# Fitting a minibinder to a YncE family protein

An exposed β-strand poses a double chemical problem. Its backbone offers hydrogen bonds only to a well-aligned partner, while the surrounding side chains mix hydrocarbon, hydroxyl groups and charge. Here a 64-residue minibinder faces such a site on a YncE family protein, pairing its third strand with a target strand and laying its first helix alongside.

Target sequence: MKVPQAQGATDIARDPQTGRLYVASQETNNVVVLDADGKVLADTYIGAGGVSVVWDPLTSQVFAATRAGGTVAVLNKDGKLVANIPMDNTPNNLSAGPDGAVYLVSMYGTTGDKVQTGSVTKITAQK

Starting binder: MSEIARFLVEQIREYARRRGYRMREEEEDGNVVIYLEAEEGGGRFVLEHIIPEDLEIEPDERRR

The predicted pose of the binder on its target:
């Protein structure tokens, strides 16, 4: 029996058709794919500080944000990395709407003030 | 447009330049919307950055 490959898990997403779970982890810097019975199917590095993960039913893809890594990783349903989009900011949170749109909240610092400002980015995969 | 909105727009323009993403700006319903076309890992993505023109950040005196 394997010990969890996800240390510092920060978020989890589920594909409702297969029951698969996608776990983003801050300390192990990965997305772990589990089947409906909890068996590890994949273990994919995504960048430093996985903090958020969502399932996009429109494309059957997984989006994961890395805070220290500064990216949004895109994985297929089997956990294989499709792309890792550099954001040049601090990705903080992902959300999927009812129509499958993926929205990212990212943070930017402000000059001369300790207040950070956030931005919203809608991410749409194209064919 | 607020100073913070201008800051964000400029950051996104520089980002697009650094990455070589094609960029288009629009104004919609009191927002600046910046569309970037990103090709990463063989995938194509549209990144739609939505910035309210009147974006303000309340000074956070409680976060000391």
């Amino acid at each position: 029996m394997k010990v969890p490959q996800a240390q510092g898990a920060t978020d989890i997403a589920r594909d409702p058709q297969t029951g698969r779970l996608y776990v983003a982890s801050q300390e192990t810097n990965n997305v772990v794919v589990l089947d409906a019975d909890g068996k590890v199917l994949a273990d994919t590095y995504i960048g430093a500080g996985g903090v958020s993960v969502v399932w996009d039913p429109l494309t059957s893809q997984v989006f994961a944000a890395t805070r220290a890594g500064g990216t949004v990783a895109v994985l297929n349903k089997d956990g294989k990395l499709v792309a890792n989009i550099p954001m040049d900011n601090t990705p903080n949170n992902l959300s999927a709407g009812p129509d499958g749109a993926v929205y990212l909240v990212s943070m930017y610092g402000t000059t001369g003030d300790k207040v950070q400002t956030g931005s919203v980015t809608k991410i749409t995969a194209q064919k | 447009m607020s100073e913070i909105a201008r800051f964000l727009v400029e950051q996104i323009r520089e980002y697009a330049r650094r990455r070589g993403y094609r960029m288009r700006e629009e104004e919609e319903d009191g927002n600046v919307v910046i569309y970037l076309e990103a090709e990463e890992g063989g995938g194509r993505f549209v990144l739609e950055h939505i910035i309210p023109e009147d974006l303000e950040i309340e000074p956070d005196e409680r976060r000391r």

Every structure and binding outcome here comes from computation, not from measurement. Each trial edits the working design, meaning the best binder so far, and is judged against it.

## The hydrophobic patch and the neighbouring loop

Trial 1 puts methionine in place of Ile4 and leucine in place of Phe45. On the binder's helix, Ile4 touches target Thr117. On its third strand, Phe45 covers a hydrophobic patch of target Val74, Ala83, Ile85 and Ala125. The variant is dropped, as it is predicted to bind far worse. It cannot be placed reliably on the target. Leucine may cover too little of the patch, but either edit could be responsible.

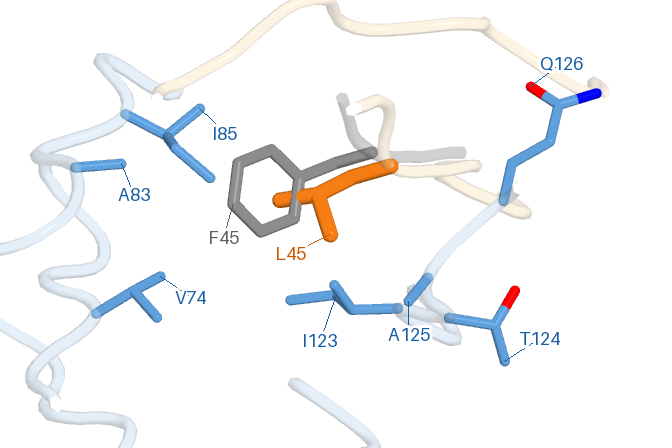
Leucine in place of Phe45 near target Val74, Ala83, Ile85 and Ala125, with the old side chain gray, the new one orange and target residues blue. Each close-up shows one of several predicted models, with close polar atoms joined by dashes; some don't hold up in repeat predictions, and the text doesn't count them.

Trial 2 tries histidine in place of Tyr15 and, over the same patch, tryptophan in place of Phe45. Helix residue Tyr15 lies against the target's Pro86, Met87 and Asp88 loop and hydrogen-bonds to the Pro86 backbone. The variant roughly ties on predicted affinity with the working design, which stays. Histidine keeps the hydrogen bond, and tryptophan extends to target Val82 and Ile123. Both positions seem to accept another ring, though the broader contact brings no predicted gain in this pairing.

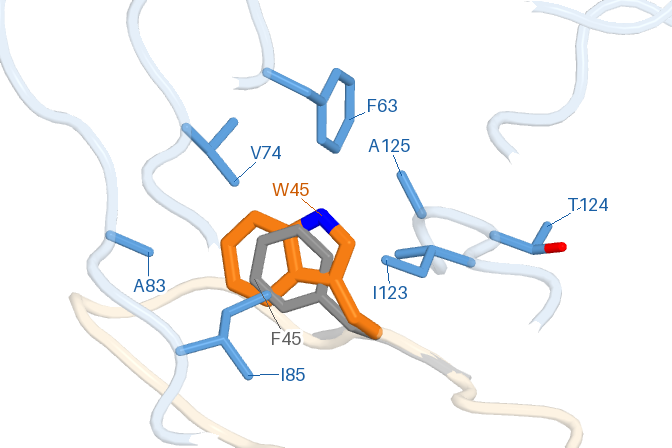
Tryptophan in place of Phe45, with target Val74, Ala83, Ile85, Ile123 and Ala125.

Trial 3 puts isoleucine in place of the loop-facing Tyr15 and arginine in place of Glu27, a first-strand residue without steady target contact. The binder's modelled hold is weaker. Isoleucine still touches the loop but makes no hydrogen bond, and contacts shift elsewhere, with binder Gln11 leaving target Tyr108. Since histidine keeps that bond, its loss is a plausible cause, although Arg27 is not ruled out.

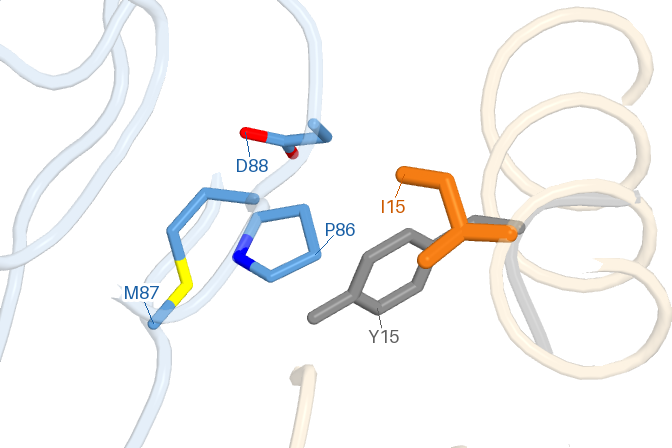
Isoleucine in place of Tyr15 beside target Pro86, Met87 and Asp88, with the old binder laid onto the new pose.

Trial 4 uses lysine in place of Arg18, which forms a salt bridge from the helix to target Asp88, and phenylalanine in place of Leu55, a loop residue grazing target Thr117 and Gly118. These edits are expected to leave the binder about equally potent at binding, and are not carried forward. Lysine preserves the bridge and Phe55 remains marginal, suggesting that either positive side chain can serve at position 18.

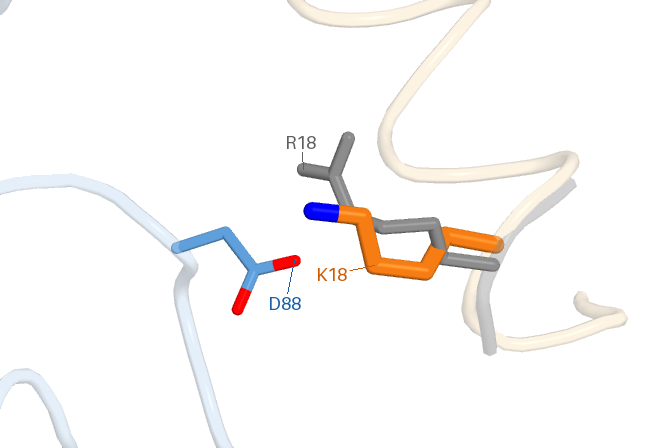
Lysine in place of Arg18, with target Asp88.

Trial 5 puts phenylalanine in place of Tyr15 and glycine in place of Arg19, both helix residues that touch target Pro86. This variant is discarded, with far worse computed binding. No dependable bound arrangement emerges. Phenylalanine lacks tyrosine's hydrogen-bonding hydroxyl, while glycine removes a side chain and tends to loosen helices, so both could contribute.

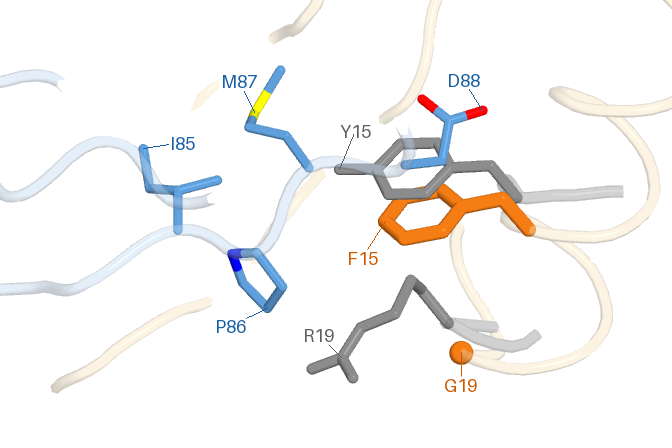
Phenylalanine in place of Tyr15 and glycine in place of Arg19, with target Ile85, Pro86, Met87 and Asp88.

Trial 6 introduces methionine in place of Phe7, which rests on target Thr117 from the helix, and methionine in place of Phe45 on the hydrophobic patch. Against the working design, the variant loses heavily on predicted affinity. Its position on the target is uncertain. Flexible chains may be poor substitutes for flat, rigid rings, even when both are hydrophobic.

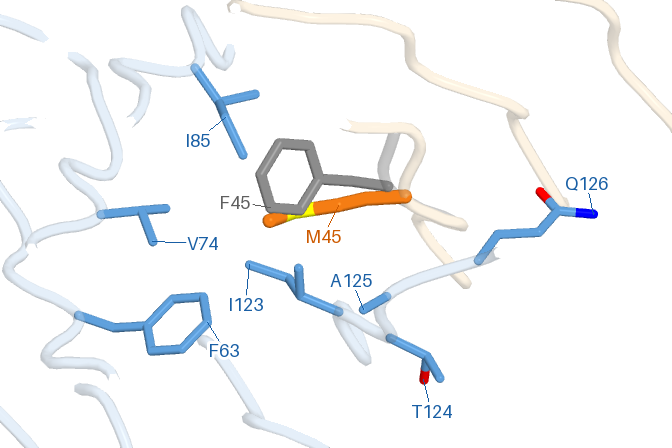
Methionine in place of Phe45, with target Val74, Ile85, Ile123 and Ala125.

## The helix face and the end of the paired strand

Trial 7 puts methionine in place of Leu8 and tryptophan in place of Ile50. Helix residue Leu8 meets target Tyr108 and Thr117, while strand residue Ile50 shares a backbone hydrogen bond with target Val120. The binder's grip is predicted to weaken. Met8 keeps both partners, but Trp50 only brushes Val120, and binder Arg18 loses its salt bridge. The bulky ring may shift the binder, though the edits are not separated.

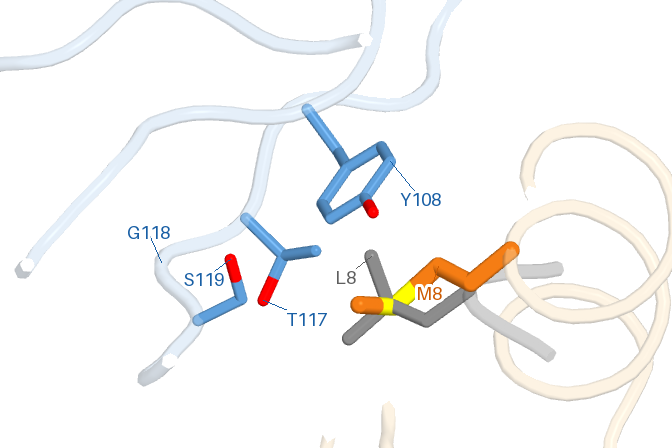
Methionine in place of Leu8, with target Tyr108 and Thr117.

Trial 8 tries methionine in place of Arg18, the partner of target Asp88, and phenylalanine in place of Glu58, a loop residue with no lasting target contact. The pair is expected to render the binder far less potent at binding. Met18 has no steady partner, and Phe58 scarcely reaches target Gln116. Losing the charge pair is a likely reason, consistent with the earlier tolerance of lysine.

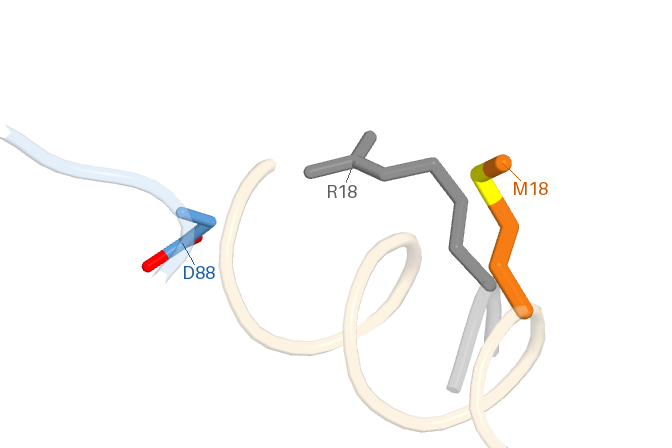
Methionine in place of Arg18, with target Asp88.

Trial 9 puts valine in place of Ile50, whose backbone bonds to target Val120, and aspartate in place of the unengaged Glu58. The variant is a keeper: it is predicted to bind better and becomes the working design. Neither new residue contacts the target steadily, but binder Phe7 gains target Tyr108. The local contacts do not explain the improvement, though they suggest that the Val120 bond is dispensable.

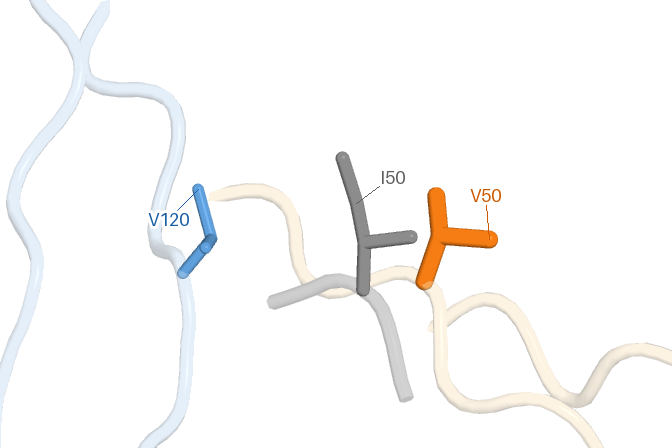
Valine in place of Ile50, with target Val120.

## The middle of the strand and the adjoining helix

Trial 10 puts isoleucine in place of Arg19 and tyrosine in place of Leu47. In the working design, Arg19 touches target Pro86 and now also bridges to Asp88, while strand residue Leu47 rests on target Ile123. The variant loses by a wide margin on computed affinity. No trustworthy placement results. Tyrosine might crowd the interface, and isoleucine cannot supply the salt bridge.

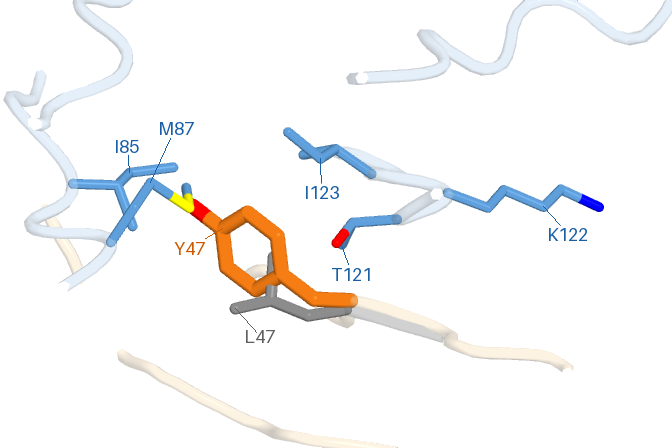
Tyrosine in place of Leu47 near target Ile85, Met87 and Ile123, with the variant laid onto the earlier design's pose.

Trial 11 combines lysine in place of Arg18, opposite target Asp88, with glycine in place of His49, a strand residue that touches and hydrogen-bonds to target Thr121. The modelled hold is far weaker. The bound geometry is too uncertain to read. Because lysine is tolerated in trial 4, suspicion falls on glycine, which offers no side chain for packing and generally favors strands poorly.

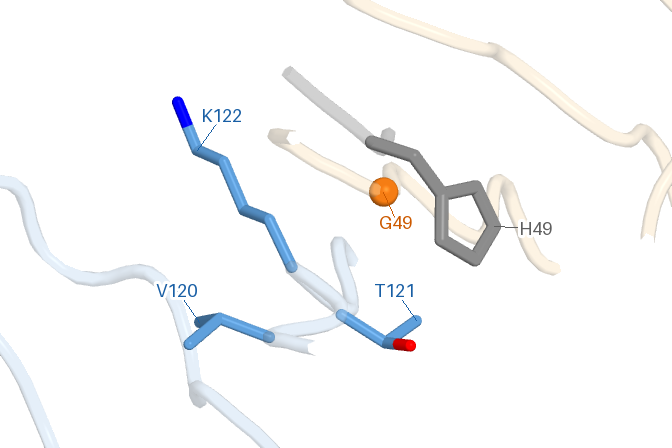
Glycine in place of His49, with target Val120, Thr121 and Lys122.

Trial 12 puts glutamine in place of Leu8, which meets target Tyr108 and Thr117, and glutamate in place of Leu47, which meets target Ile123. The edits are predicted to make the binder far less potent at binding. It settles into no convincing position. Burying polar or charged groups where leucines sit probably costs them their contact with water and offers little in return.

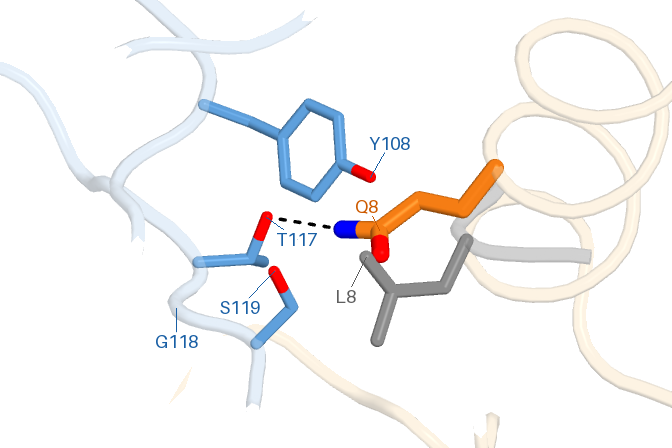
Glutamine in place of Leu8, with target Tyr108 and Thr117.

Trial 13 tries tyrosine in place of that same Leu8 and serine in place of Glu48, a strand residue that lies against target Lys122 and pairs with its backbone. The variant is set aside, with far worse predicted binding. Ser48 retains only the backbone bond. Tyr8 has no stable contact, and binder Phe7 and Gln11 both leave target Tyr108, suggesting that the larger side chain may unseat this part of the helix.

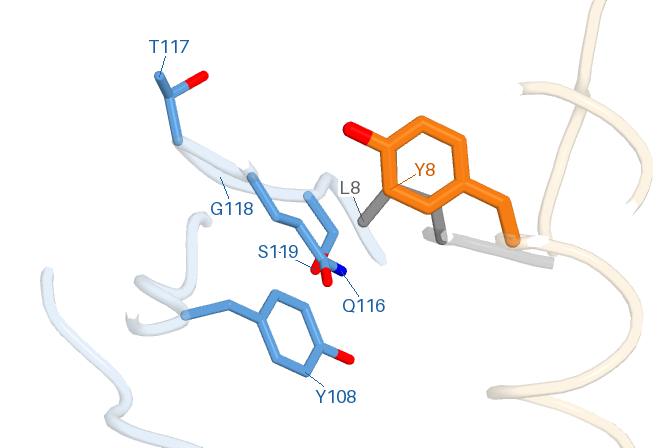
Tyrosine in place of Leu8, with target Tyr108, Gln116 and Thr117.

## The flanking loops and the strand's side chains

Trial 14 puts lysine in place of Arg19, the partner of target Pro86 and Asp88, and histidine in place of Ile57, a loop residue skimming target Gln116 and Thr117. The variant falls far behind the working design on modelled affinity. Lys19 keeps Pro86 but loses the salt bridge, His57 just grazes target Val115, and binder Phe7 trades target Tyr108 and Thr117 for Thr111. Arginine's reach may matter at position 19, although the loop edit could also disturb the fit.

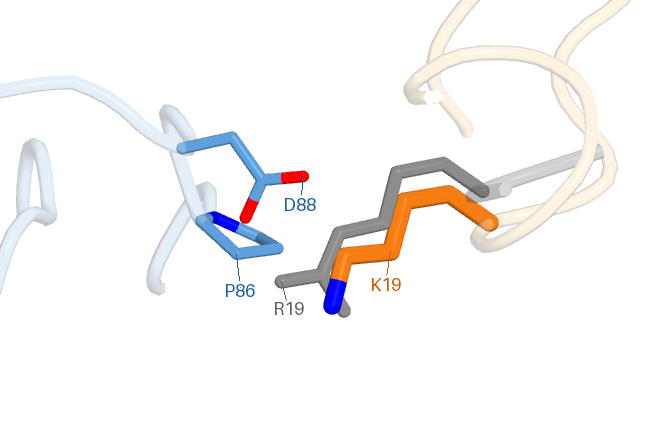
Lysine in place of Arg19, with target Pro86 and Asp88.

Trial 15 uses aspartate in place of Tyr15 and arginine in place of His49, replacing the hydrogen-bond partners of target Pro86 and Thr121 respectively. The binder's computed hold is much weaker. No reliable complex is available to inspect. Aspartate would bring negative charge near target Asp88, and both edits remove rings that provide packing surface.

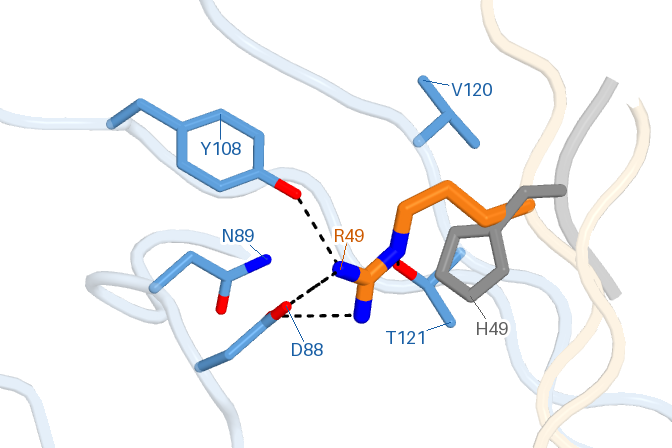
Arginine in place of His49, with target Asp88, Tyr108 and Thr121.

Trial 16 puts valine in place of Gln11, a helix residue touching target Tyr108, and tryptophan in place of Tyr21, a loop residue lightly touching target Ile85 and Pro86. The edits are expected to leave the binder much less potent at binding. Val11 still meets Tyr108 and Trp21 settles against Pro86, but binder Phe7 loses target Tyr108 and Thr117. Either valine's poor fit to helices or tryptophan's bulk might displace the helix.

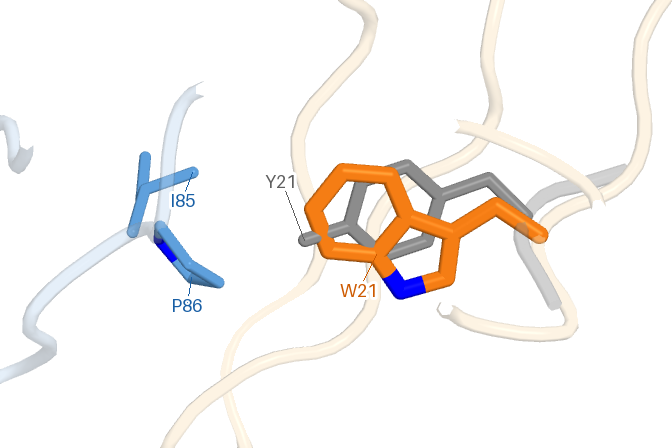
Tryptophan in place of Tyr21, with target Ile85 and Pro86.

Trial 17 puts leucine in place of Val46 and phenylalanine in place of His49. Strand residue Val46 pairs with the backbone of target Thr124 and touches Gln126, while His49 touches and hydrogen-bonds to target Thr121. The variant is a keeper, predicted to bind better, and both edits carry forward. Leu46 retains valine's contacts, Phe49 rests on Thr121 without the hydrogen bond, and binder Arg44 gains a hydrogen bond to the backbone of target Lys127. Given the glycine and arginine results, a ring may matter more than polarity at position 49, but neither edit can be credited alone.

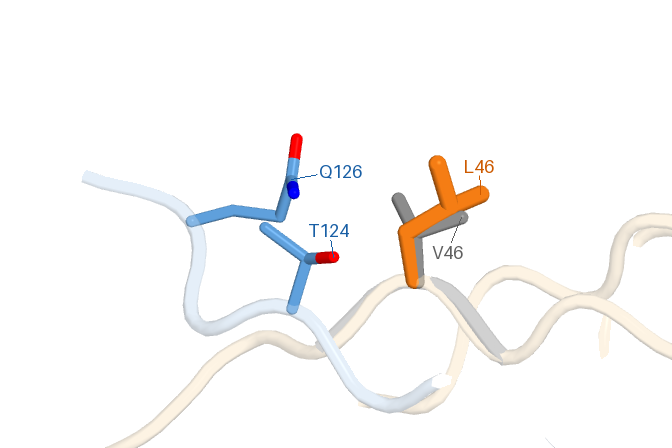
Leucine in place of Val46, with target Thr124 and Gln126.

## The whole interface

The best design overall comes from trial 17 and carries Leu46, Phe49, Val50 and Asp58. It is predicted to bind better than the starting binder, and its interface is modelled with confidence.

Final binder: MSEIARFLVEQIREYARRRGYRMREEEEDGNVVIYLEAEEGGGRFLLEFVIPEDLEIDPDERRR

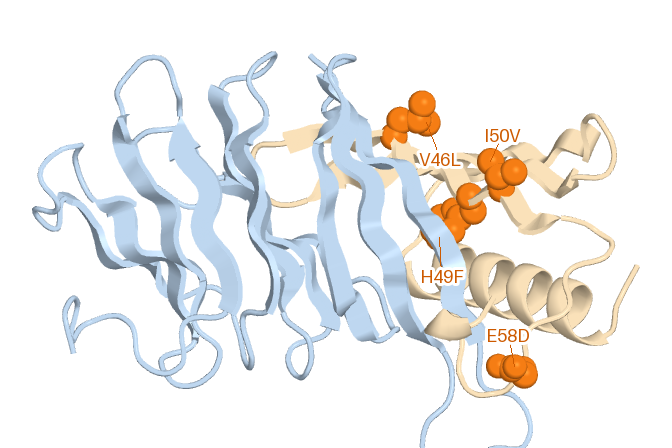
The final complex, with the target pale blue, the binder pale orange and the side chains that differ from the start as orange spheres.

Because every edit has a companion, preferences at single positions remain inferences. Along the binder's strand, the predictions favor backbone pairing from positions 44, 46 and 48 to target Gln126, Thr124 and Lys122. They favor an aromatic ring at 45 over the hydrophobic patch, leucine at 47 against target Ile123, and phenylalanine at 49 together with leucine at 46. Compact valine at 50 is favored alongside aspartate at 58.

On the binder's helix, they favor Phe7, Leu8 and Gln11 around target Tyr108, and a ring at 15 that can donate a hydrogen bond to the backbone of target Pro86. Facing target Asp88, they favor positive charge at 18 and arginine at 19. They argue against glycine in the helix or paired strand, polar or bulkier replacements for the leucines at 8 and 47, removing the ring at 45, and giving up the positive charges beside the target's acidic loop residue.